Substitutions in a minibinder against 3-dehydroquinate dehydratase

The target was 3-dehydroquinate dehydratase from Actinomycetota.

Target sequence: MKILVLNGPNIGRLGTREPDVYGYATYDDLIDVCQKAASKLNVSVDVRQTDTEGRMLAWLHEATDERYPVVLNPAAWTHYSIAVRDACAALSAPLVEIHLTNVHTREEFRRMSVISPVAAGVICGLGLAGYELALQWLATVKQREPREHGGVLSLVDPSN

Starting binder: GRRYFDSVEEAYSALDKIAEKHGMSIVSLFDDEDYKKLSEEEREEFDAALKSINEFALEEEEEQ

The predicted pose of the binder on its target:
């Protein structure tokens, strides 16, 4: 299994700006957390970052074509990019949306996400640990299979 | 909040105009340092534009 970890604008500058908001972890620390988690989970991970929508769209299209699960930190695109949202909606495998900070404790606009309606789940406020948790979930979940076929069965109590 | 944008394109245009006035990109408006440079009126329009974009996105999901 190969998982793409995709990061939007300015995530490559982690550790150099707004330490009161994001702490002192660096983008190298982010890569390290993801690679260590992947090793423990016996999966392959590819960690990428871009500041351009065109490159992010190309990577999401690649994930669709190859059926890669995605961990996405959309950064600023979270709040407004319909193009990124539409590419996420077209994915053929699950997407987990990540935010380093607890967006619910900041400005009201930060709670708004055009991505979350098309994500399998959202993790926020847990720093780099959020990436590890997302990778763990993706590595252990059978994509849509339990939900599509066993969702109703798993809600039915067998002791009935 | 008031929904006063007729389309996503109008909301994007409003964000572009705010950013352009300050010599920024739209992405930069989301940084705490740069958002604080906006006037109260600019922040109100920024917030309204984002709300409109998100409302349009949610309406599309509900119709599908």
């Amino acid at each position: 299994m190969k998982i793409l970890v995709l990061n939007g604008p300015n995530i490559g500058r982690l550790g150099t700006r707004e330490p009161d908001v994001y702490g002192y972890a660096t983008y190298d620390d982010l890569i390290d957390v993801c690679q260590k988690a992947a090793s423990k989970l016996n999966v392959s991970v590819d960690v990428r970052q871009t500041d351009t929508e065109g490159r992010m769209l190309a990577w999401l299209h690649e994930a669709t074509d190859e059926r890669y699960p995605v961990v996405l930190n959309p950064a600023a695109w979270t709040h407004y990019s319909i193009a990124v949202r539409d590419a996420c909606a077209a994915l053929s495998a699950p997407l987990v949306e990540i935010h380093l900070t607890n967006v619910h404790t900041r400005e009201e606009f930060r709670r708004m996400s055009v991505i979350s309606p098309v994500a399998a789940g959202v993790i926020c406020g847990l720093g780099l640990a959020g990436y590890e948790l997302a990778l763990q979930w993706l590595a252990t979940v059978k994509q849509r299979e339990p939900r599509e076929h066993g969702g109703v069965l798993s809600l039915v109590d067998p002791s009935n | 909040g008031r929904r006063y944008f007729d389309s996503v394109e109008e909301a994007y245009s409003a964000l572009d105009k705010i950013a352009e006035k300050h010599g920024m990109s739209i992405v930069s408006l989301f940084d705490d340092e740069d958002y604080k440079k906006l006037s109260e009126e600019e922040r109100e329009e920024f917030d309204a534009a984002l709300k409109s974009i998100n409302e349009f996105a949610l309406e599309e999901e509900e119709e599908q």

All structures and binding effects here came from computation, not from experiment.

Trial 1 made V8F in the starting binder, the initial reference. Val8, in helix 1, only grazed the target's Ile82. The variant was predicted to bind far worse and was dropped. It could not be placed reliably on the target, so contacts offered no explanation.

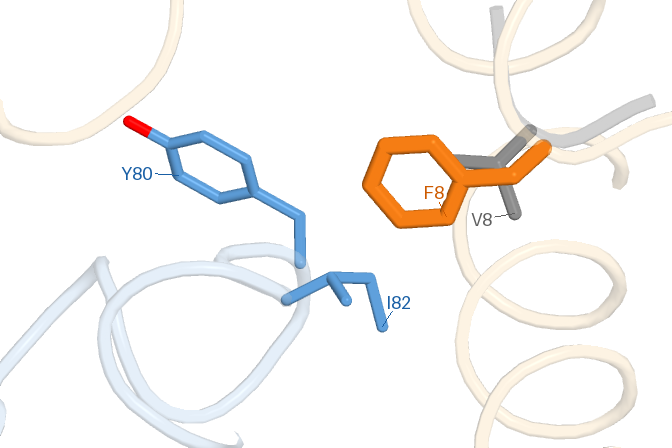
V8F overlaid on the earlier design's pose near target Tyr80 and Ile82, with the old side chain gray, the new one orange and target residues blue. Throughout, dashed lines are the polar contacts of just the one model drawn; some don't hold up in repeat predictions, and the text doesn't count them.

Trial 2 made D47L in helix 4, where Asp47 brushed the target's Phe109 and Met112. This scored above the reference and replaced it. Leu47 lay against the target's Glu108 and Phe109, and binder Lys51 gained a salt bridge to Glu108. Leucine probably suited the aromatic ring better while removing a negative charge near the glutamate.

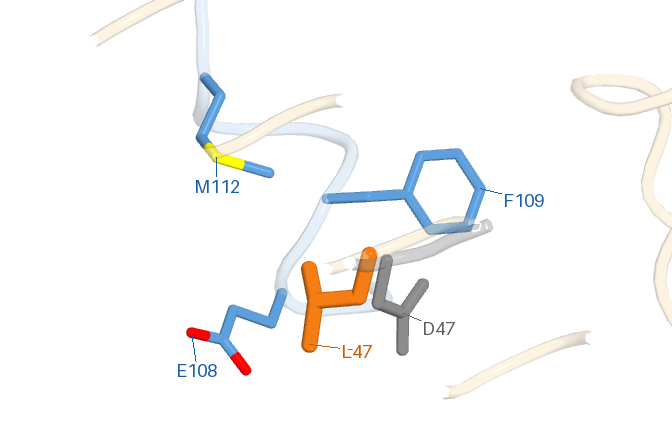
D47L with target Glu108, Phe109 and Met112.

Trial 3 tested A57E. Ala57, in helix 4, touched the target's Arg85 and Val114 and made a backbone hydrogen bond to Arg85. The substitution was computed to be unfavorable and was dropped. Glu57 reached the target's Ile82 and paired with Arg85 but sat near Asp86, while binder Asn54 lost its hydrogen bonds to the backbone of target His79 and Val114. Those costs may have outweighed the salt bridge.

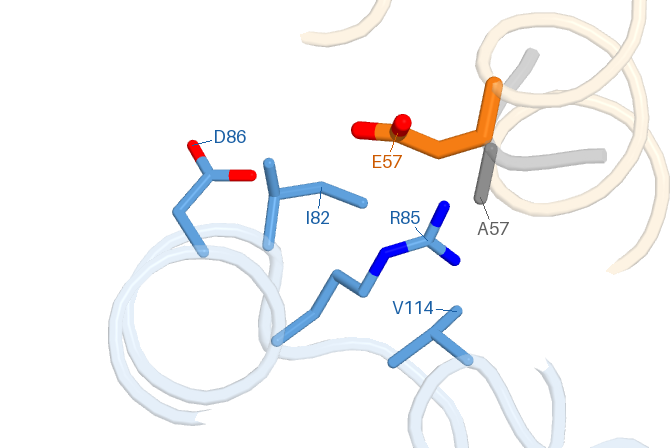
A57E with target Ile82, Arg85, Asp86 and Val114.

Trial 4 made I26V in helix 2, where Ile26 rested on the target's Tyr80. It scored about level with the reference, which was retained. Val26 still met the ring, so a slightly smaller hydrophobic side chain apparently sufficed.

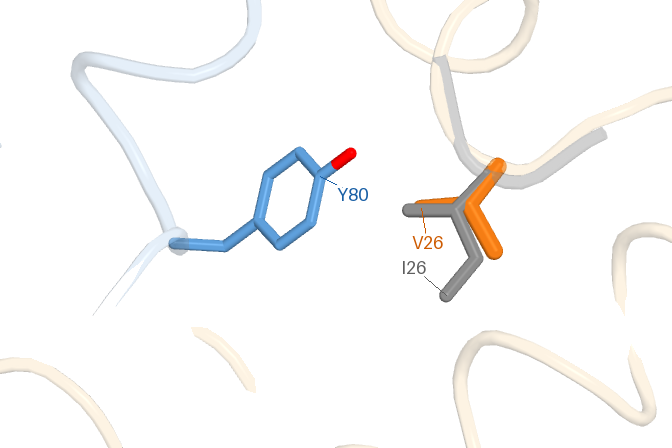
I26V with target Tyr80.

Trial 5 combined A48I, E60K and E62A in helix 4. Ala48 and Glu62 had no lasting target contact, while Glu60 paired with the target's Arg85 and lay near Asp86. The variant came out ahead in the prediction, and all three substitutions entered the reference. Lys60 reversed the arrangement, pairing with Asp86 and lying near Arg85, and binder Leu58 gained contact with target Pro117. Ile48 and Ala62 stayed clear of the target. The charge reversal may have suited this acid-rich end of the binder, but its effect was not isolated.

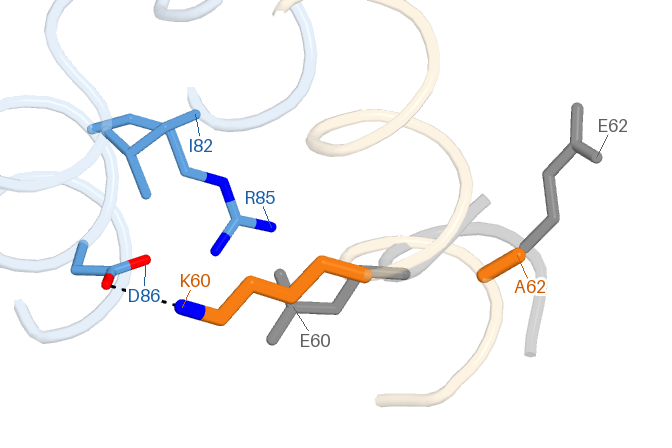
E60K and E62A with target Ile82, Arg85 and Asp86.

Trial 6 brought together V27A, D34N and N54V. Val27, in helix 2, touched the target's Pro9 and Ala76, and Asp34, in helix 3, had no stable contact. Asn54, in helix 4, hydrogen-bonded to the target backbone at His79, Ser113 and Val114. The variant scored far below the reference and was discarded. Ala27 kept only Pro9, Asn34 grazed target Arg17, and Val54 met target Met112. Valine's side chain cannot hydrogen-bond, so losing the asparagine's bonds plausibly contributed.

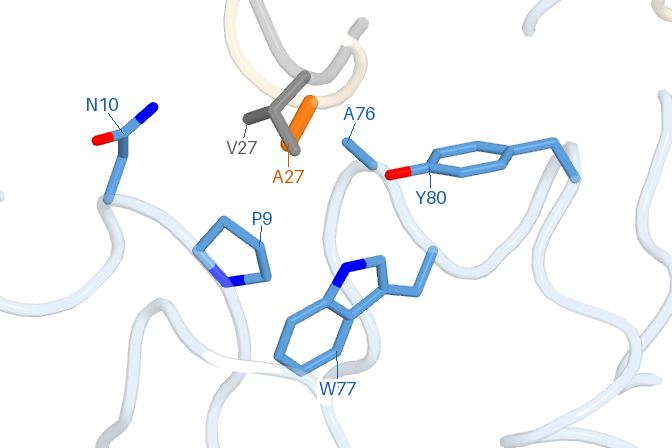
V27A with target Pro9, Asn10, Ala76, Trp77 and Tyr80.

Trial 7 combined Y12N, V27A and F30M. Tyr12, in helix 1, leaned on the target's Tyr80 and hydrogen-bonded to the backbone of Tyr80 and Ile82. Val27 touched target Pro9 and Ala76, and Phe30, in helix 2, nestled among target Ala76, His79, Tyr80 and Phe109. The variant was predicted to bind worse and was not kept. Met30 preserved the phenylalanine's contacts, but Asn12 hardly reached Tyr80 and Ala27 lost Ala76, making the shortened side chains likelier causes.

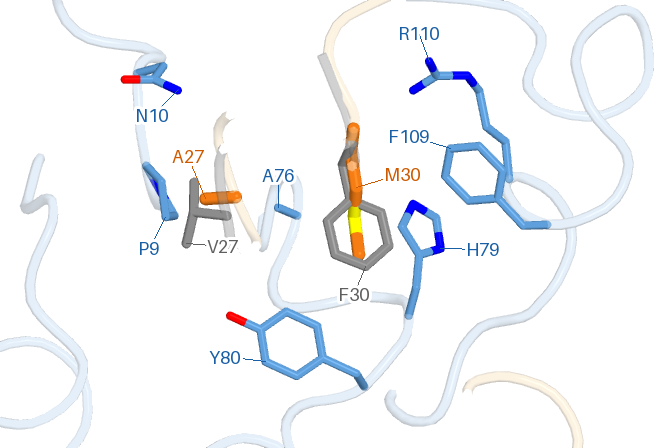
F30M and V27A with target Pro9, Asn10, Ala76, His79, Tyr80, Phe109 and Arg110.

Trial 8 tested K51R in helix 4. Lys51 formed a salt bridge with the target's Glu108 and lay along Met112. The substitution was computed to be roughly neutral and was not adopted. Arg51 kept both interactions, suggesting that either long, positive side chain served.

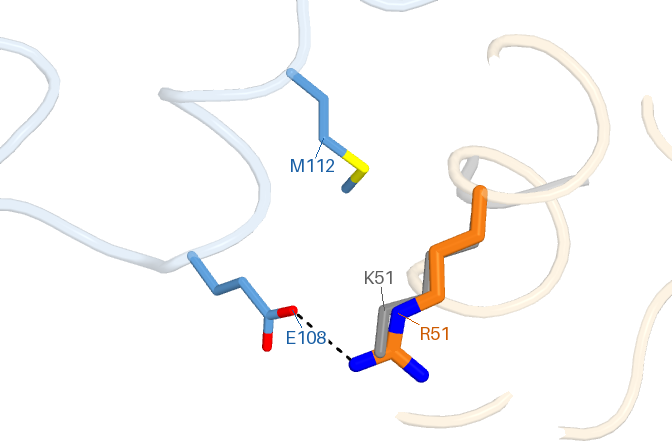
K51R with target Glu108 and Met112.

Trial 9 made I26S at the helix 2 contact with the target's Tyr80. It came out far behind in the prediction, and Ile26 stayed. Ser26 had no sustained target contact, and neighboring Val27 lost target Ala76. Since valine had been tolerated, serine was probably too small and polar to cover the ring.

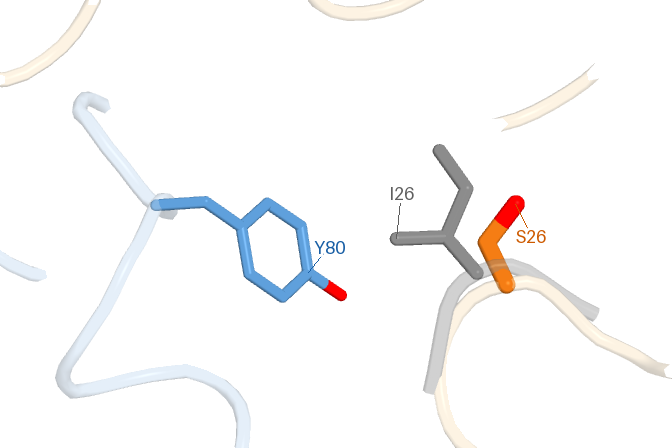
I26S with target Tyr80.

Trial 10 made Y12T, replacing the tyrosine that touched the target's Tyr80 and bonded to its backbone and that of Ile82. The variant scored below the reference and was set aside. Thr12 made no persistent contact. Threonine has a hydroxyl but, like asparagine, apparently lacked the reach needed here.

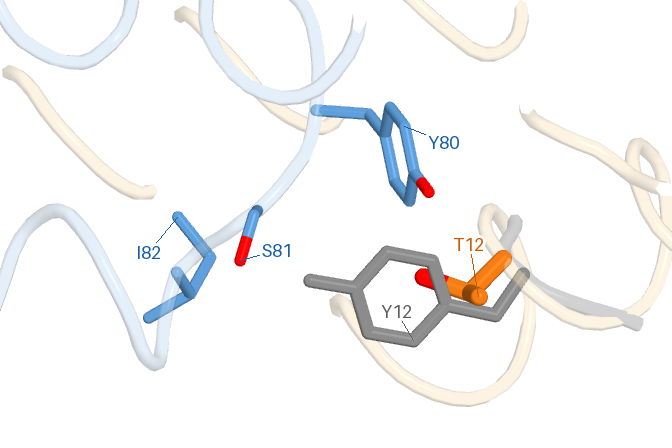
Y12T with target Tyr80, Ser81 and Ile82.

Trial 11 combined V27A, D32Y and L47E. Val27 met the target's Pro9 and Ala76, and Leu47 its Glu108 and Phe109. Asp32, in helix 3, formed salt bridges with target Arg106 and Arg110, despite the nearby Glu18 and Glu107. The set was computed to be highly unfavorable and was dropped. Tyr32 lost the salt bridges, Ala27 lost Ala76, and Glu47 kept only Phe109, while binder Lys51 parted from Glu108. Weaker charge pairing and poorer packing could both have mattered.

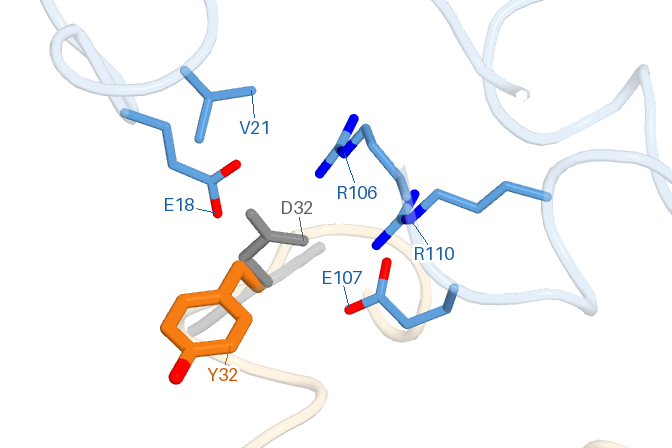
D32Y with target Glu18, Val21, Arg106, Glu107 and Arg110.

Trial 12 joined D32V, N54F and K60D. Asp32 paired with the target's Arg106 and Arg110, Asn54 bonded to its backbone, and Lys60 paired with its Asp86. Predicted binding was much worse, and the reference stood. Val32 only skimmed the target, Phe54 touched target Ser113 without the hydrogen bonds, and Asp60 paired with target Arg85 but lay near Asp86. Hydrophobic side chains seemed poor replacements at the polar sites, though no single substitution could be blamed.

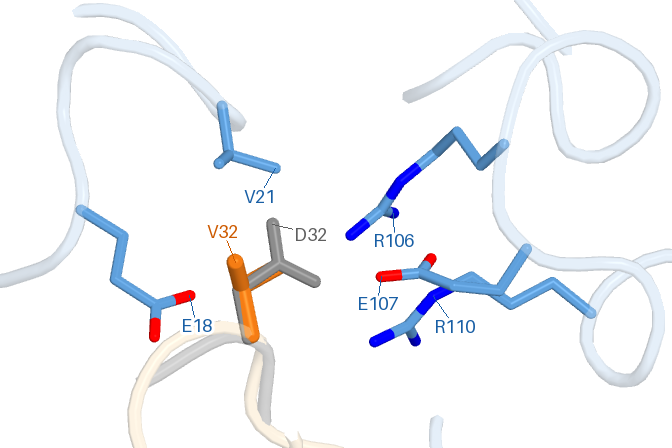
D32V with target Glu18, Val21, Arg106, Glu107 and Arg110.

Trial 13 tested V27A alone, at the contact with the target's Pro9 and Ala76. It came out behind in the prediction and was not carried forward. Ala27 again held only Pro9, and binder Leu58 lost target Pro117. Valine's extra methyl groups probably filled this small hydrophobic patch, so V27A may have contributed to the earlier combined losses.

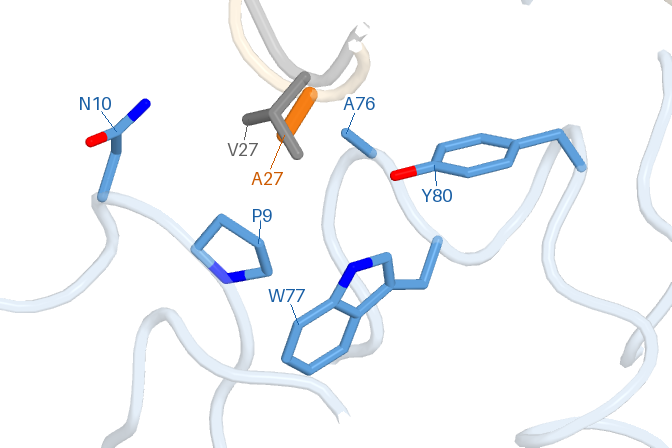
V27A with target Pro9, Asn10, Ala76, Trp77 and Tyr80.

Trial 14 combined F30Y, Y35F and E61Y. Phe30 sat among the target's Ala76, His79, Tyr80 and Phe109. Tyr35, in helix 3, touched target Glu107 and Phe109, and Glu61, in helix 4, paired with target Arg85. The variant scored far below the reference and was discarded. Tyr30 and Phe35 kept their predecessors' contacts, while Tyr61 traded the salt bridge for target Pro117 and Val118. That trade or a buried hydroxyl on Tyr30 might have been costly, but the contacts did not settle it.

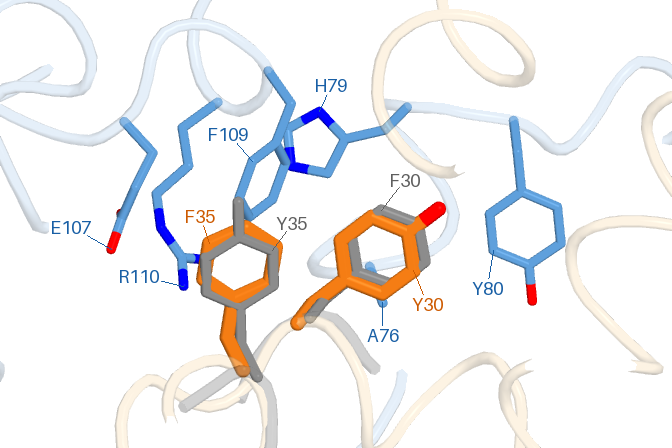
F30Y and Y35F with target Ala76, His79, Tyr80, Glu107, Phe109 and Arg110.

Trial 15 made D31Y, Y35M and N54W. Asp31, in a loop, lay near the target's like-charged Glu18. Tyr35 touched target Glu107 and Phe109, and Asn54 bonded to the target backbone. The combination was predicted to bind worse and was dropped. Tyr31 hydrogen-bonded to target Asn10 and spread across Arg17, Glu18 and Tyr22, while Met35 kept only Phe109. Trp54 met target Phe109 and Met112 but bonded only to His79. Binder Leu50 lost His79 and Met112, perhaps crowded by the tryptophan.

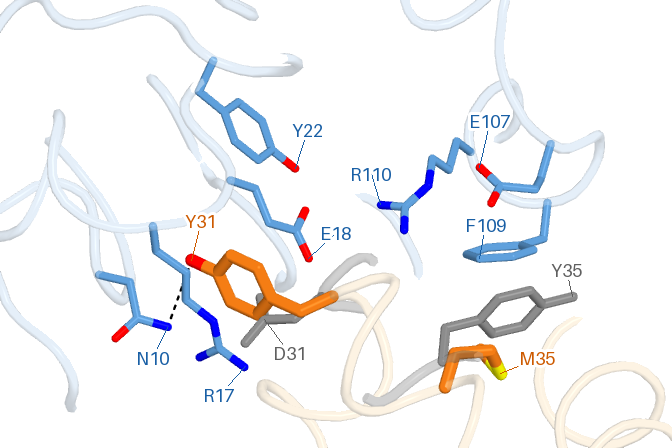
D31Y and Y35M with target Asn10, Arg17, Glu18, Tyr22, Glu107, Phe109 and Arg110.

Trial 16 combined D31Y, E33R and L50F. Asp31 lay near the target's Glu18, which Glu33 in helix 3 grazed. Leu50, in helix 4, fitted among target His79, Phe109 and Met112. The variant came out far behind in the prediction and was not kept. No dependable binding pose emerged. Since a variant carrying Tyr31 had been placed before, crowding by Phe50 or the charge reversal at 33 seemed likelier causes, though neither was isolated.

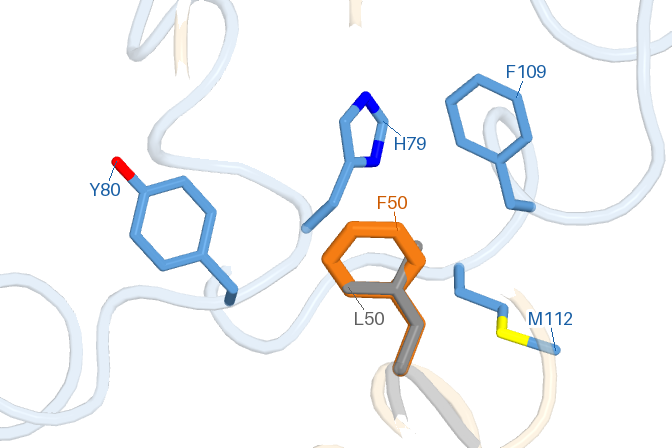
L50F with target His79, Tyr80, Phe109 and Met112.

The best design carried D47L, A48I, E60K and E62A and was predicted to bind far better than the start, with a confidently modelled interface.

Final binder: GRRYFDSVEEAYSALDKIAEKHGMSIVSLFDDEDYKKLSEEEREEFLIALKSINEFALEKEAEQ

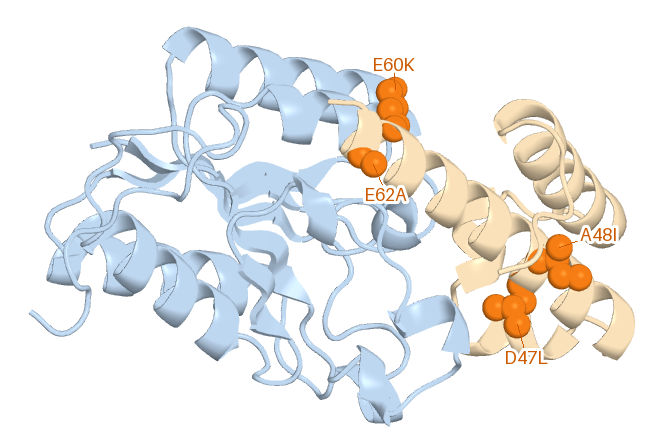
The final complex, with the target pale blue, the binder pale orange and side chains that differ from the start as orange spheres.

The predictions favored close hydrophobic cover of the target's Tyr80 and Phe109. Around Tyr80, this meant the long reach of binder Tyr12, isoleucine or valine at 26, and Ile53, with Val27 filling the adjacent patch. Around Phe109, it meant leucine rather than aspartate at 47, alongside binder Phe30, Tyr35, Phe46 and Leu50.

On the polar side, the predictions favored lysine or arginine at 51 for target Glu108. On evidence from combined substitutions only, they also favored binder Asn54 for the target backbone, Asp32 for Arg106 and Arg110, Lys60 for Asp86 and Glu61 for Arg85. They argued against short side chains at 12, serine at 26, alanine at 27, phenylalanine at 8 and glutamate at 57, and, less certainly, against trading polar anchors for hydrophobic bulk.